# The YbaB/EbfC helix surface as an antibody epitope

A glutamate on an exposed helix is the most distinctive residue of this site: it places negative charge beside a strip of alanine, leucine and isoleucine, so a binder has to satisfy charge and grease within a few ångströms. The target is the YbaB/EbfC DNA-binding family protein from Pseudonocardia thermophila, and the binder is an antibody Fv with a heavy chain (HC) and a light chain (LC).

Target sequence: MRRPVAGSAPDAPWTVDELAAAVRERLPEATGVVADRTGTGLVVELAEAEGREARWRLTFPGMLAGLGGEPLTAAALIVRANVQEWCEVRDRYPDGLPGMTVRWFG
Starting design, HC then LC: VH: DVQLVESGGGLVQPGGSRKLSCAASGFTFDDEYMHWVRQAPEKGLEWVAYISWDGKIKYYADTVKGRFTISRDNPKNTLFLQMTSLRSEDTAMYYCARDLILGGLSLGALDVWGAGTTVTVSS VL: DIQLTQSPASLAVSLGQRVTISCRASESVIKYGLDLLQWYQQKPGQPPKLLIYAASILHSGVPARFSGSGSGTDFSLNIHPVEEDDIAMYFCQQGKSDTVTFGGGTKLEIK

Predicted structure:
């Protein structure tokens, strides 16, 4: 996340597991959604299509901390939008955008 | 403190040129999309241009395309607007503004604004 | 370019009343599943201040009496209850297109 909302992890009205479920409902290509090692960032494992193996790991440092003030639905939509933006420009920016990095499994 | 400070405005003759600067502080400038927005006296807001964080993507309003160039110097935390072939219609307060980023997503929502600098194009 | 039409152009209301300002886009402002439609407040002699982004999300520090609604092409800013501090111009703005546009503005006065 290029601009995390805060340097601390504010209390969210949802858990990471709830966010993961909400993201996967809205983004079937997301094969995994988990907190990063710090607990403040988000990792999204992404396939080319629903039901396929993950091809990318998208890491968003600080994103969980930045989304903690949002309702669950808004947080999930923001995560989906971030993934979809990268997918649109990934030919130009295969390694990510400011606020996210991408690892290829291929 | 997050702050944007514009400078370089003033009086200029039609057909003239002027370069505006916007000094940024209090945030990581080279992670941010930046915009110029102008407001003619007693008028509404008109978007002028934006530039991506790395300077590689630029877009302009049709009213200024071909005459204005947006640029940035990331080591100096400075945004620029080079204006040429100025017309009376370009008379306005010019604001620089920061795009709100949620994750890596640019929303086109302008969350921080400078106080502006006035450009007056008059013969 | 996406044209944004605001209505009304101006209005005057009593303190404590509800205000609804309309913004209509010439085409959908949905990108990545979000309505990229913002609302700004501008008081005389000041730069604009972001109130609402993505149609309905309240920007940090904005009072809860402001709210946004709508989807696709039709959007509203609501202020309830109206306070004296709300005397200002209000602008909608879309961020969906590569060429950003603003609405024409709405002037709010208190009777």
């Amino acid at each position: 996340m290029r601009r995390p909302v805060a340097g601390s992890a504010p209390d969210a009205p949802w858990t990471v597991d709830e966010l993961a479920a909400a993201v996967r409902e809205r983004l079937p290509e997301a094969t995994g959604v988990v907190a990063d090692r710090t607990g403040t960032g988000l990792v999204v494992e992404l396939a080319e299509a629903e039901g396929r193996e993950a091809r990318w790991r998208l890491t968003f440092p600080g994103m969980l901390a930045g989304l903690g003030g949002e309702p669950l639905t808004a947080a999930a939509l923001i995560v989906r939008a971030n993934v979809q933006e990268w997918c649109e420009v990934r030919d130009r920016y295969p390694d990510g955008l400011p606020g996210m990095t991408v690892r290829w499994f291929g | 403190d997050v702050q944007l400070v514009e400078s370089g405005g003033g009086l200029v003759q039609p057909g003239g040129s002027r370069k505006l600067s916007c000094a940024a502080s209090g945030f990581t400038f080279d992670d941010e999309y930046m915009h110029w927005v102008r407001q003619a006296p007693e008028k509404g807001l008109e978007w002028v241009a934006y530039i991506s964080w790395d300077g590689k993507i630029k877009y302009y309003a049709d009213t200024v395309k071909g005459r204005f160039t947006i640029s940035r110097d990331n080591p100096k935390n400075t945004l620029f607007l080079q204006m040429t072939s100025l017309r009376s219609e370009d008379t306005a307060m010019y604001y620089c503004a920061r795009d709100l980023i949620l994750g890596g997503l640019s929303l086109g929502a302008l969350d921080v604004w400078g106080a502006g600098t006035t450009v007056t194009v008059s013969s | 370019d996406i044209q944004l039409t605001q209505s009304p152009a101006s209005l005057a209301v009593s303190l404590g009343q509800r205000v609804t300002i309309s913004c209509r886009a010439s085409e959908s402002v949905i990108k990545y599943g979000l309505d990229l439609l913002q609302w700004y407040q501008q008081k005389p002699g000041q730069p604009p201040k972001l109130l609402i982004y993505a149609a309905s999300i309240l920007h940090s520090g904005v009072p809860a009496r402001f709210s946004g609604s709508g989807s696709g092409t039709d959007f509203s800013l609501n202020i309830h209850p109206v306070e004296e501090d709300d005397i200002a111009m209000y602008f909608c703005q879309q961020g969906k297109s590569d060429t950003v546009t603003f609405g024409g503005g709405t002037k709010l006065e208190i009777k």

Numbering is sequential along each chain. Structures and binding effects are all model predictions, and experiments might show something different.

The glutamate is target E85, with E88 also on the helix. The apolar strip includes target L77, I78 and A81, while target R80 and R92 add positive charge. A loop containing target Y93, L97 and P98 forms a second contact area. In the starting design, CDR-L1 and CDR-H3 cover the helix, and HC W53 and D54 of CDR-H2 meet the loop. Each mutant below is compared with the template, the best design so far.

## CDR-L1 over the helix acids

The first mutant carries LC Y32->R. In the starting design, LC Y32 lies against target A81, Q84, E85 and E88 and hydrogen-bonds to E88. The substitution seems to enhance predicted affinity, and R32 enters the template. The arginine keeps all four neighbors and forms salt bridges with both E85 and E88. A likely reason is charge: a positive side chain can pair with two acids, which a neutral tyrosine cannot.

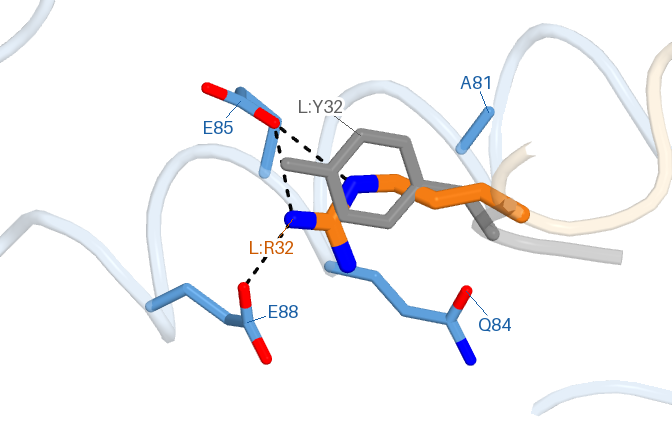
LC Y32->R in close-up, with the old side chain gray, the new one orange and target residues A81, Q84, E85 and E88 blue. These views use one predicted model apiece and draw its polar contacts as dashes; the text counts only contacts that most of the models share.

## The CDR-H3 tip and the edge of CDR-H1

The next substitution is HC L102->I. HC L102 sits near the tip of CDR-H3, where its side chain touches target M1 and I78 and its backbone hydrogen-bonds to N82. The change is predicted to be favorable for binding, and I102 is carried forward. Isoleucine gives up M1 but keeps I78 and the backbone bond. Elsewhere, LC L34 now reaches I78 and LC Y53 hydrogen-bonds to target E70. Leucine and isoleucine are equally greasy, so the gain may come from the branched shape settling the loop differently, though the contacts do not prove it.

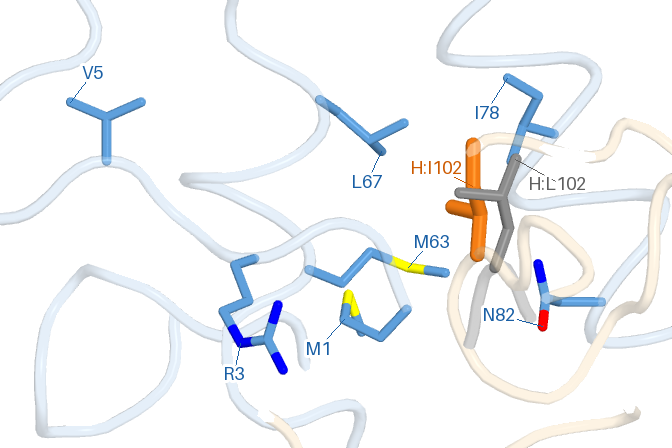
HC L102->I in close-up, with target residues M1, R3, V5, M63, L67, I78 and N82.

HC G26->R tests the start of CDR-H1, where G26 has no lasting contact with the target. The logged outcome for G26->R is a binder likely on par with the template, again by prediction, and the template stays unchanged. R26 finds no steady partner either. A side chain this far from the target probably has little to offer, even when it is long and charged.

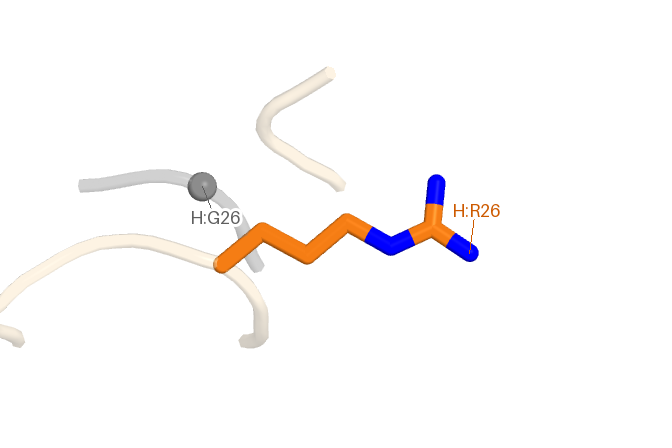
HC G26->R in close-up, with no target residue close enough to be drawn.

## CDR-H2 at the proline loop, with CDR-L1 beside R80

One mutant combines HC W53->M with LC G33->D. HC W53 covers target Y93, L97 and P98, whereas LC G33, having no side chain, only grazes L77 and R80. If you make both substitutions in this binder, predicted binding goes down, so neither is kept. M53 holds on to P98 alone, and HC D31 also loses its contact with P98. D33, by contrast, gains a salt bridge with target R80. The loss of a broad aromatic surface at position 53 is a plausible cause, but the pair was modelled together and the blame cannot be assigned with certainty.

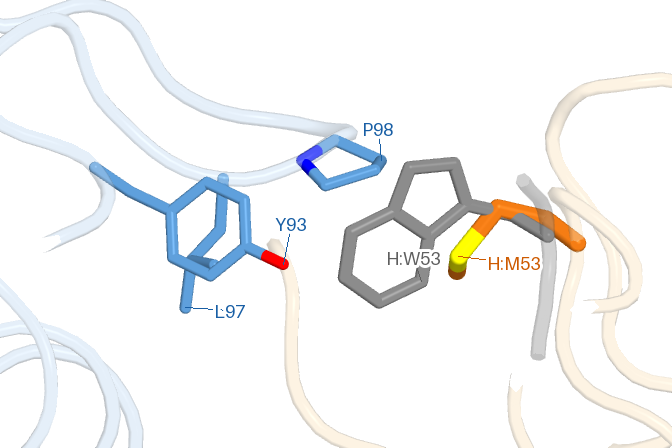
HC W53->M in close-up, with target residues Y93, L97 and P98.

## The CDR-H3 backbone and the CDR-L1 pocket

HC L105->P alters a central CDR-H3 residue. The side chain of L105 rests on target A81 and E85, and its backbone hydrogen-bonds to N82. The substitution seems to diminish predicted affinity severely, and L105 stays. The model no longer settles on a dependable pose, so new contacts cannot be read. Proline's rigid ring restrains the backbone, which may disturb a loop that relies on its backbone for binding.

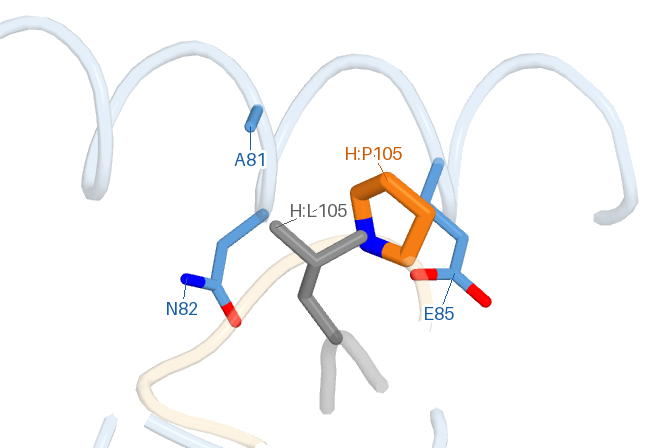
HC L105->P in close-up, with target residues A81, N82 and E85.

LC G33->E returns to the position beside target R80, this time with HC W53 intact. The glycine still only brushes L77 and R80. The substitution is favorable for binding in the model, and E33 joins the template. The glutamate forms a salt bridge with R80 and lies against L77, while the backbone of LC R32 gains a hydrogen bond to R80. The simplest inference is that an acid answers the arginine's charge where glycine offers nothing.

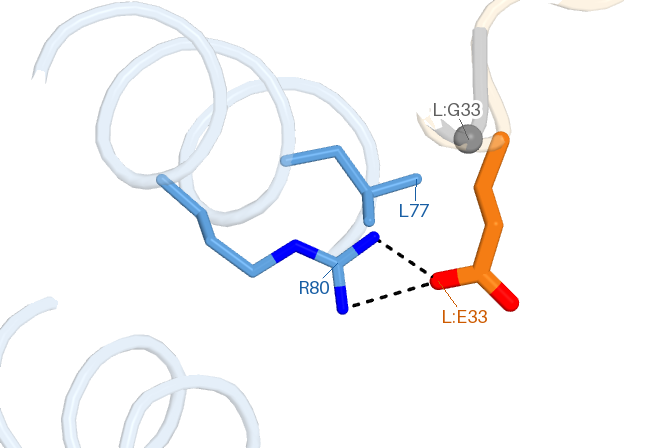
LC G33->E in close-up, with target residues L77 and R80.

LC L34->W enlarges a neighboring CDR-L1 side chain. L34 nestles against target L77 and I78. The logged outcome for L34->W is a binder predicted to be much looser than the template, so L34 remains. No trustworthy pose emerges for the mutant. Tryptophan is apolar enough for this strip but far larger than leucine, so crowding is the likely problem.

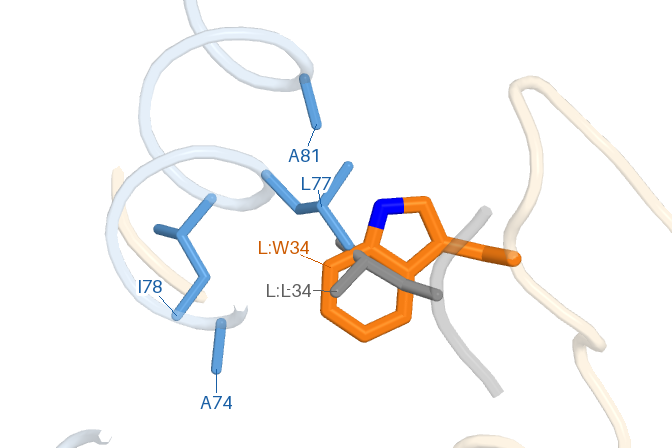
LC L34->W in close-up, with target residues A74, L77, I78 and A81.

HC L105->K revisits the CDR-H3 leucine that touches target A81 and E85 and holds N82 through its backbone. If you make this substitution, predicted binding goes down sharply, and the leucine is retained. The modelled pose is again unreliable. A lysine might be expected to welcome E85, but its charge also has to sit in a partly greasy contact, and that cost may dominate.

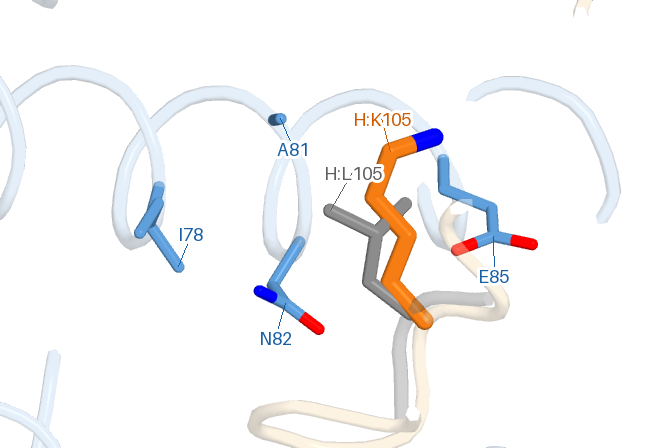
HC L105->K in close-up, with target residues I78, A81, N82 and E85.

## Charge at CDR-L1 and support within CDR-H3

LC R32->G strips the side chain from the template's arginine, which pairs with target E85 and E88, touches A81 and Q84, and hydrogen-bonds to R80 through its backbone. The substitution seems to diminish predicted affinity by a large margin, and R32 is kept. Only the backbone bond to R80 survives, although LC E33 now also lies against R80. Losing the positive charge opposite two acids is the likely reason.

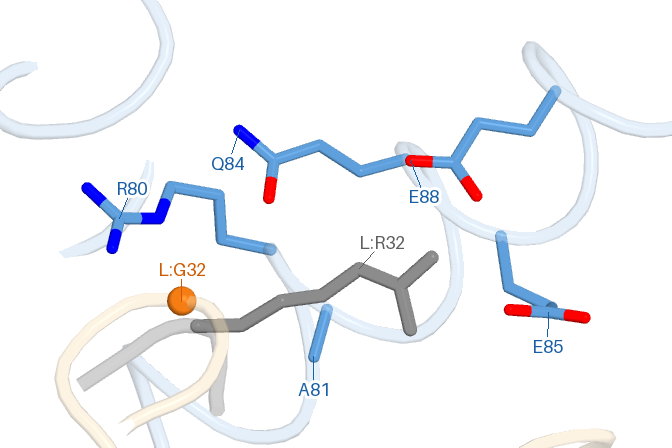
LC R32->G in close-up, with target residues R80, A81, Q84, E85 and E88.

HC L100->G changes a CDR-H3 residue that merely skims target R2 and R3. It is strongly unfavorable for binding according to the model, so L100 stays. G100 skims the same two arginines, but HC E32 loses a salt bridge with R2 and HC I101 loses its contact there. These changes look small beside the predicted drop. L100 may matter more for supporting the loop than for touching the target.

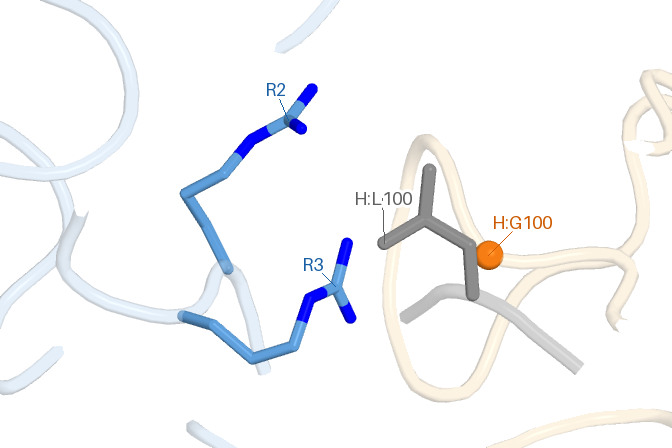
HC L100->G in close-up, with target residues R2 and R3.

HC I101->L affects the next residue, whose side chain leans on target R2. The logged outcome for I101->L is a binder likely on par with the template, as predicted, and I101 is not replaced. L101 has no steady contact. HC I102 gains L67, while HC L105 and LC R32 lose their packing against E85. The mixed changes may cancel out, and the apolar contact with R2 seems to carry little weight.

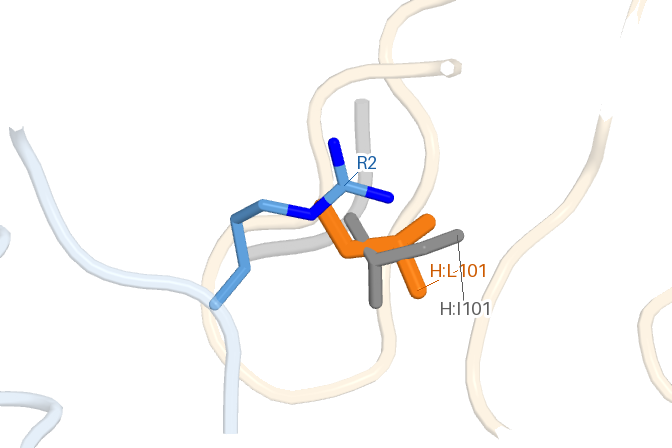
HC I101->L in close-up, with target residue R2.

HC L107->M lies further along CDR-H3, where L107 makes no steady contact with the target. If you make this substitution, predicted binding goes up, and M107 enters the template. The methionine now touches target I78, and HC L105 adds contact with N82. Its longer, flexible, apolar side chain probably reaches a greasy patch that leucine misses. The mutant also loses the salt bridge between HC E32 and target R2, which suggests that this bridge is dispensable.

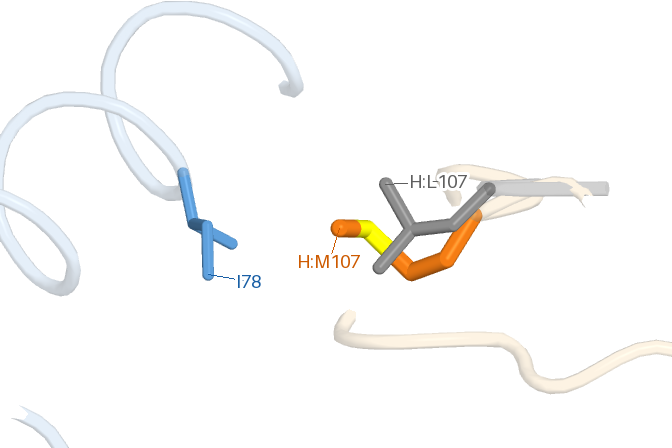
HC L107->M in close-up, with target residue I78.

## The R80 partner and the CDR-H3 shoulder

LC E33->D shortens the acid that pairs with target R80 and touches L77. The substitution seems to leave predicted affinity intact, and E33 stays. D33 preserves the salt bridge and lies against R80, but gives up L77. HC K56 also moves away from target R92, relieving a close approach of like charges. Keeping the negative charge appears to matter more than the exact length of the side chain.

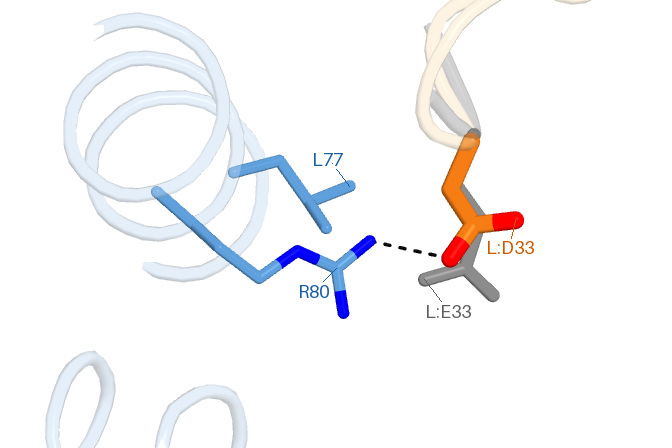
LC E33->D in close-up, with target residues L77 and R80.

HC L100->I exchanges the loop leucine, now just grazing target R3, for an isomer of the same size. The model calls it strongly unfavorable for binding, and L100 is retained. I100 has no steady contact, and HC L105 loses N82. HC K56 again moves away from R92, evidently without rescuing the mutant. The contacts do not explain so large a drop; perhaps the loop depends on leucine's particular shape.

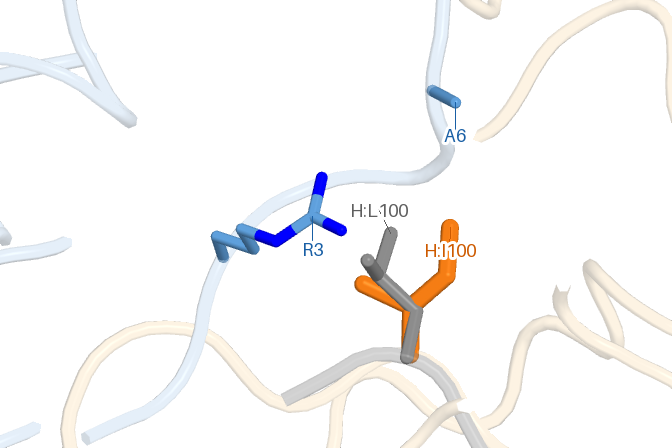
HC L100->I in close-up, with target residues R3 and A6.

LC E33->W replaces the acid, with its R80 salt bridge and L77 contact, by a large aromatic. The logged outcome for E33->W is a binder predicted to be much looser than the template, so E33 remains. W33 lies against R80 but cannot form a salt bridge with it. LC R32 loses its backbone bond to R80 and HC M107 loses I78, despite new contacts from R32 to E88 and from LC L34 to A81. Loss of the paired charge is the likeliest cause.

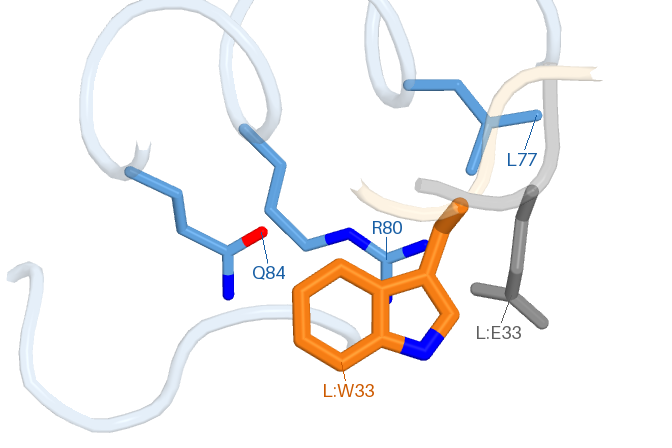
LC E33->W in close-up, with target residues L77, R80 and Q84.

LC L34->N puts a polar amide where leucine meets target L77 and I78. If you make this substitution, predicted binding goes down steeply, and L34 stays. N34 only skims L77, I78 and A81, and the backbone bond from LC R32 to R80 disappears. A polar side chain probably suits this greasy strip poorly.

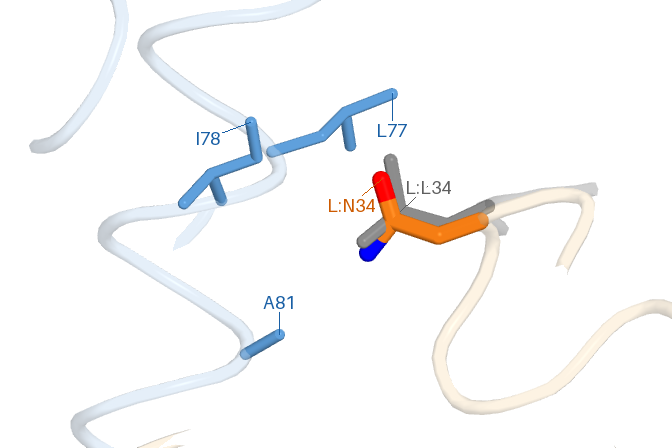
LC L34->N in close-up, with target residues L77, I78 and A81.

HC D30->S and HC I101->K are made together. D30 in CDR-H1 hardly meets target P98, and I101 in CDR-H3 leans on R2. The pair seems to enhance predicted affinity, and both substitutions are carried forward. S30 has no steady contact, whereas the side chain of K101 hydrogen-bonds to the backbone of P98. HC K56 no longer crowds R92. The lysine's new polar contact is a plausible source of the gain, but the two changes are not separated.

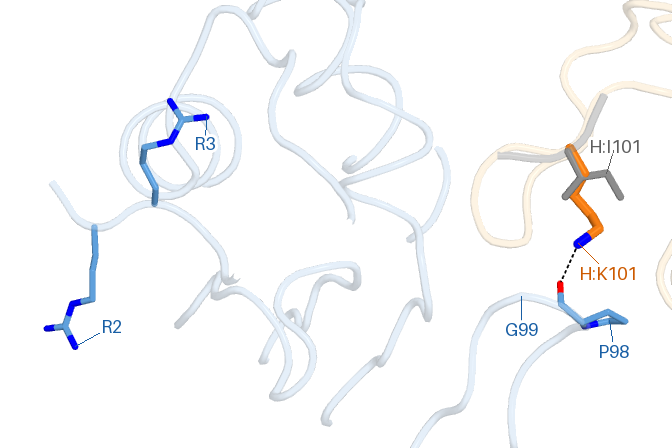
HC I101->K in close-up, with target residues R2, R3, P98 and G99.

## The assembled interface

The best design overall is this double mutant, which combines HC D30->S, I101->K, L102->I and L107->M with LC Y32->R and G33->E. It is predicted to bind far better than the starting design, and its modelled interface is confident.

Final design, HC then LC: VH: DVQLVESGGGLVQPGGSRKLSCAASGFTFSDEYMHWVRQAPEKGLEWVAYISWDGKIKYYADTVKGRFTISRDNPKNTLFLQMTSLRSEDTAMYYCARDLKIGGLSMGALDVWGAGTTVTVSS VL: DIQLTQSPASLAVSLGQRVTISCRASESVIKRELDLLQWYQQKPGQPPKLLIYAASILHSGVPARFSGSGSGTDFSLNIHPVEEDDIAMYFCQQGKSDTVTFGGGTKLEIK

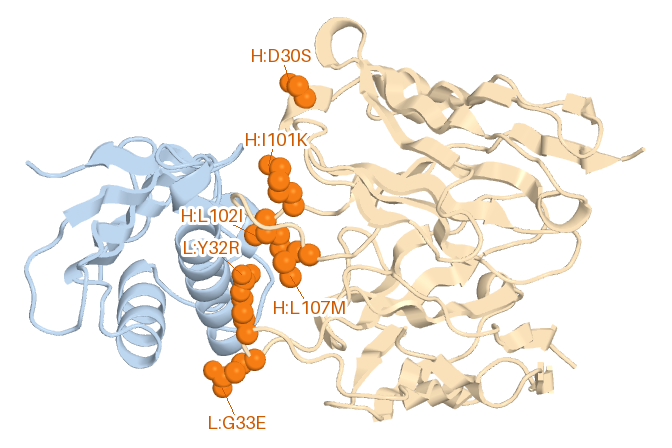
The whole final complex, with the target pale blue, the binder pale orange and the side chains that differ from the start shown as orange spheres.

## What this target wants from a binder

The predictions favor matching the helix's charges from CDR-L1. LC 32 wants a positive side chain opposite target E85 and E88: arginine outranks tyrosine, and glycine fails badly. LC 33 wants an acid opposite R80; glutamate and aspartate are nearly equivalent, while tryptophan is a poor choice. Between these charges, LC 34 wants a medium-sized apolar residue against L77 and I78. Leucine fits, whereas both a bulky tryptophan and a polar asparagine are heavily penalized.

In CDR-H3, the predictions favor isoleucine at HC 102 and methionine at HC 107, both touching I78. HC 105 should remain leucine, since proline and lysine both fare far worse. HC 100 should also remain leucine, even though its few contacts do not explain why. HC 101 tolerates leucine, and lysine there is promising, with the caution that it was tested only alongside D30->S. At the proline loop, keeping the aromatic HC W53 is the safer choice, although its replacement was tested only together with a second change. Residues that never reach the target, such as HC 26, offer little leverage.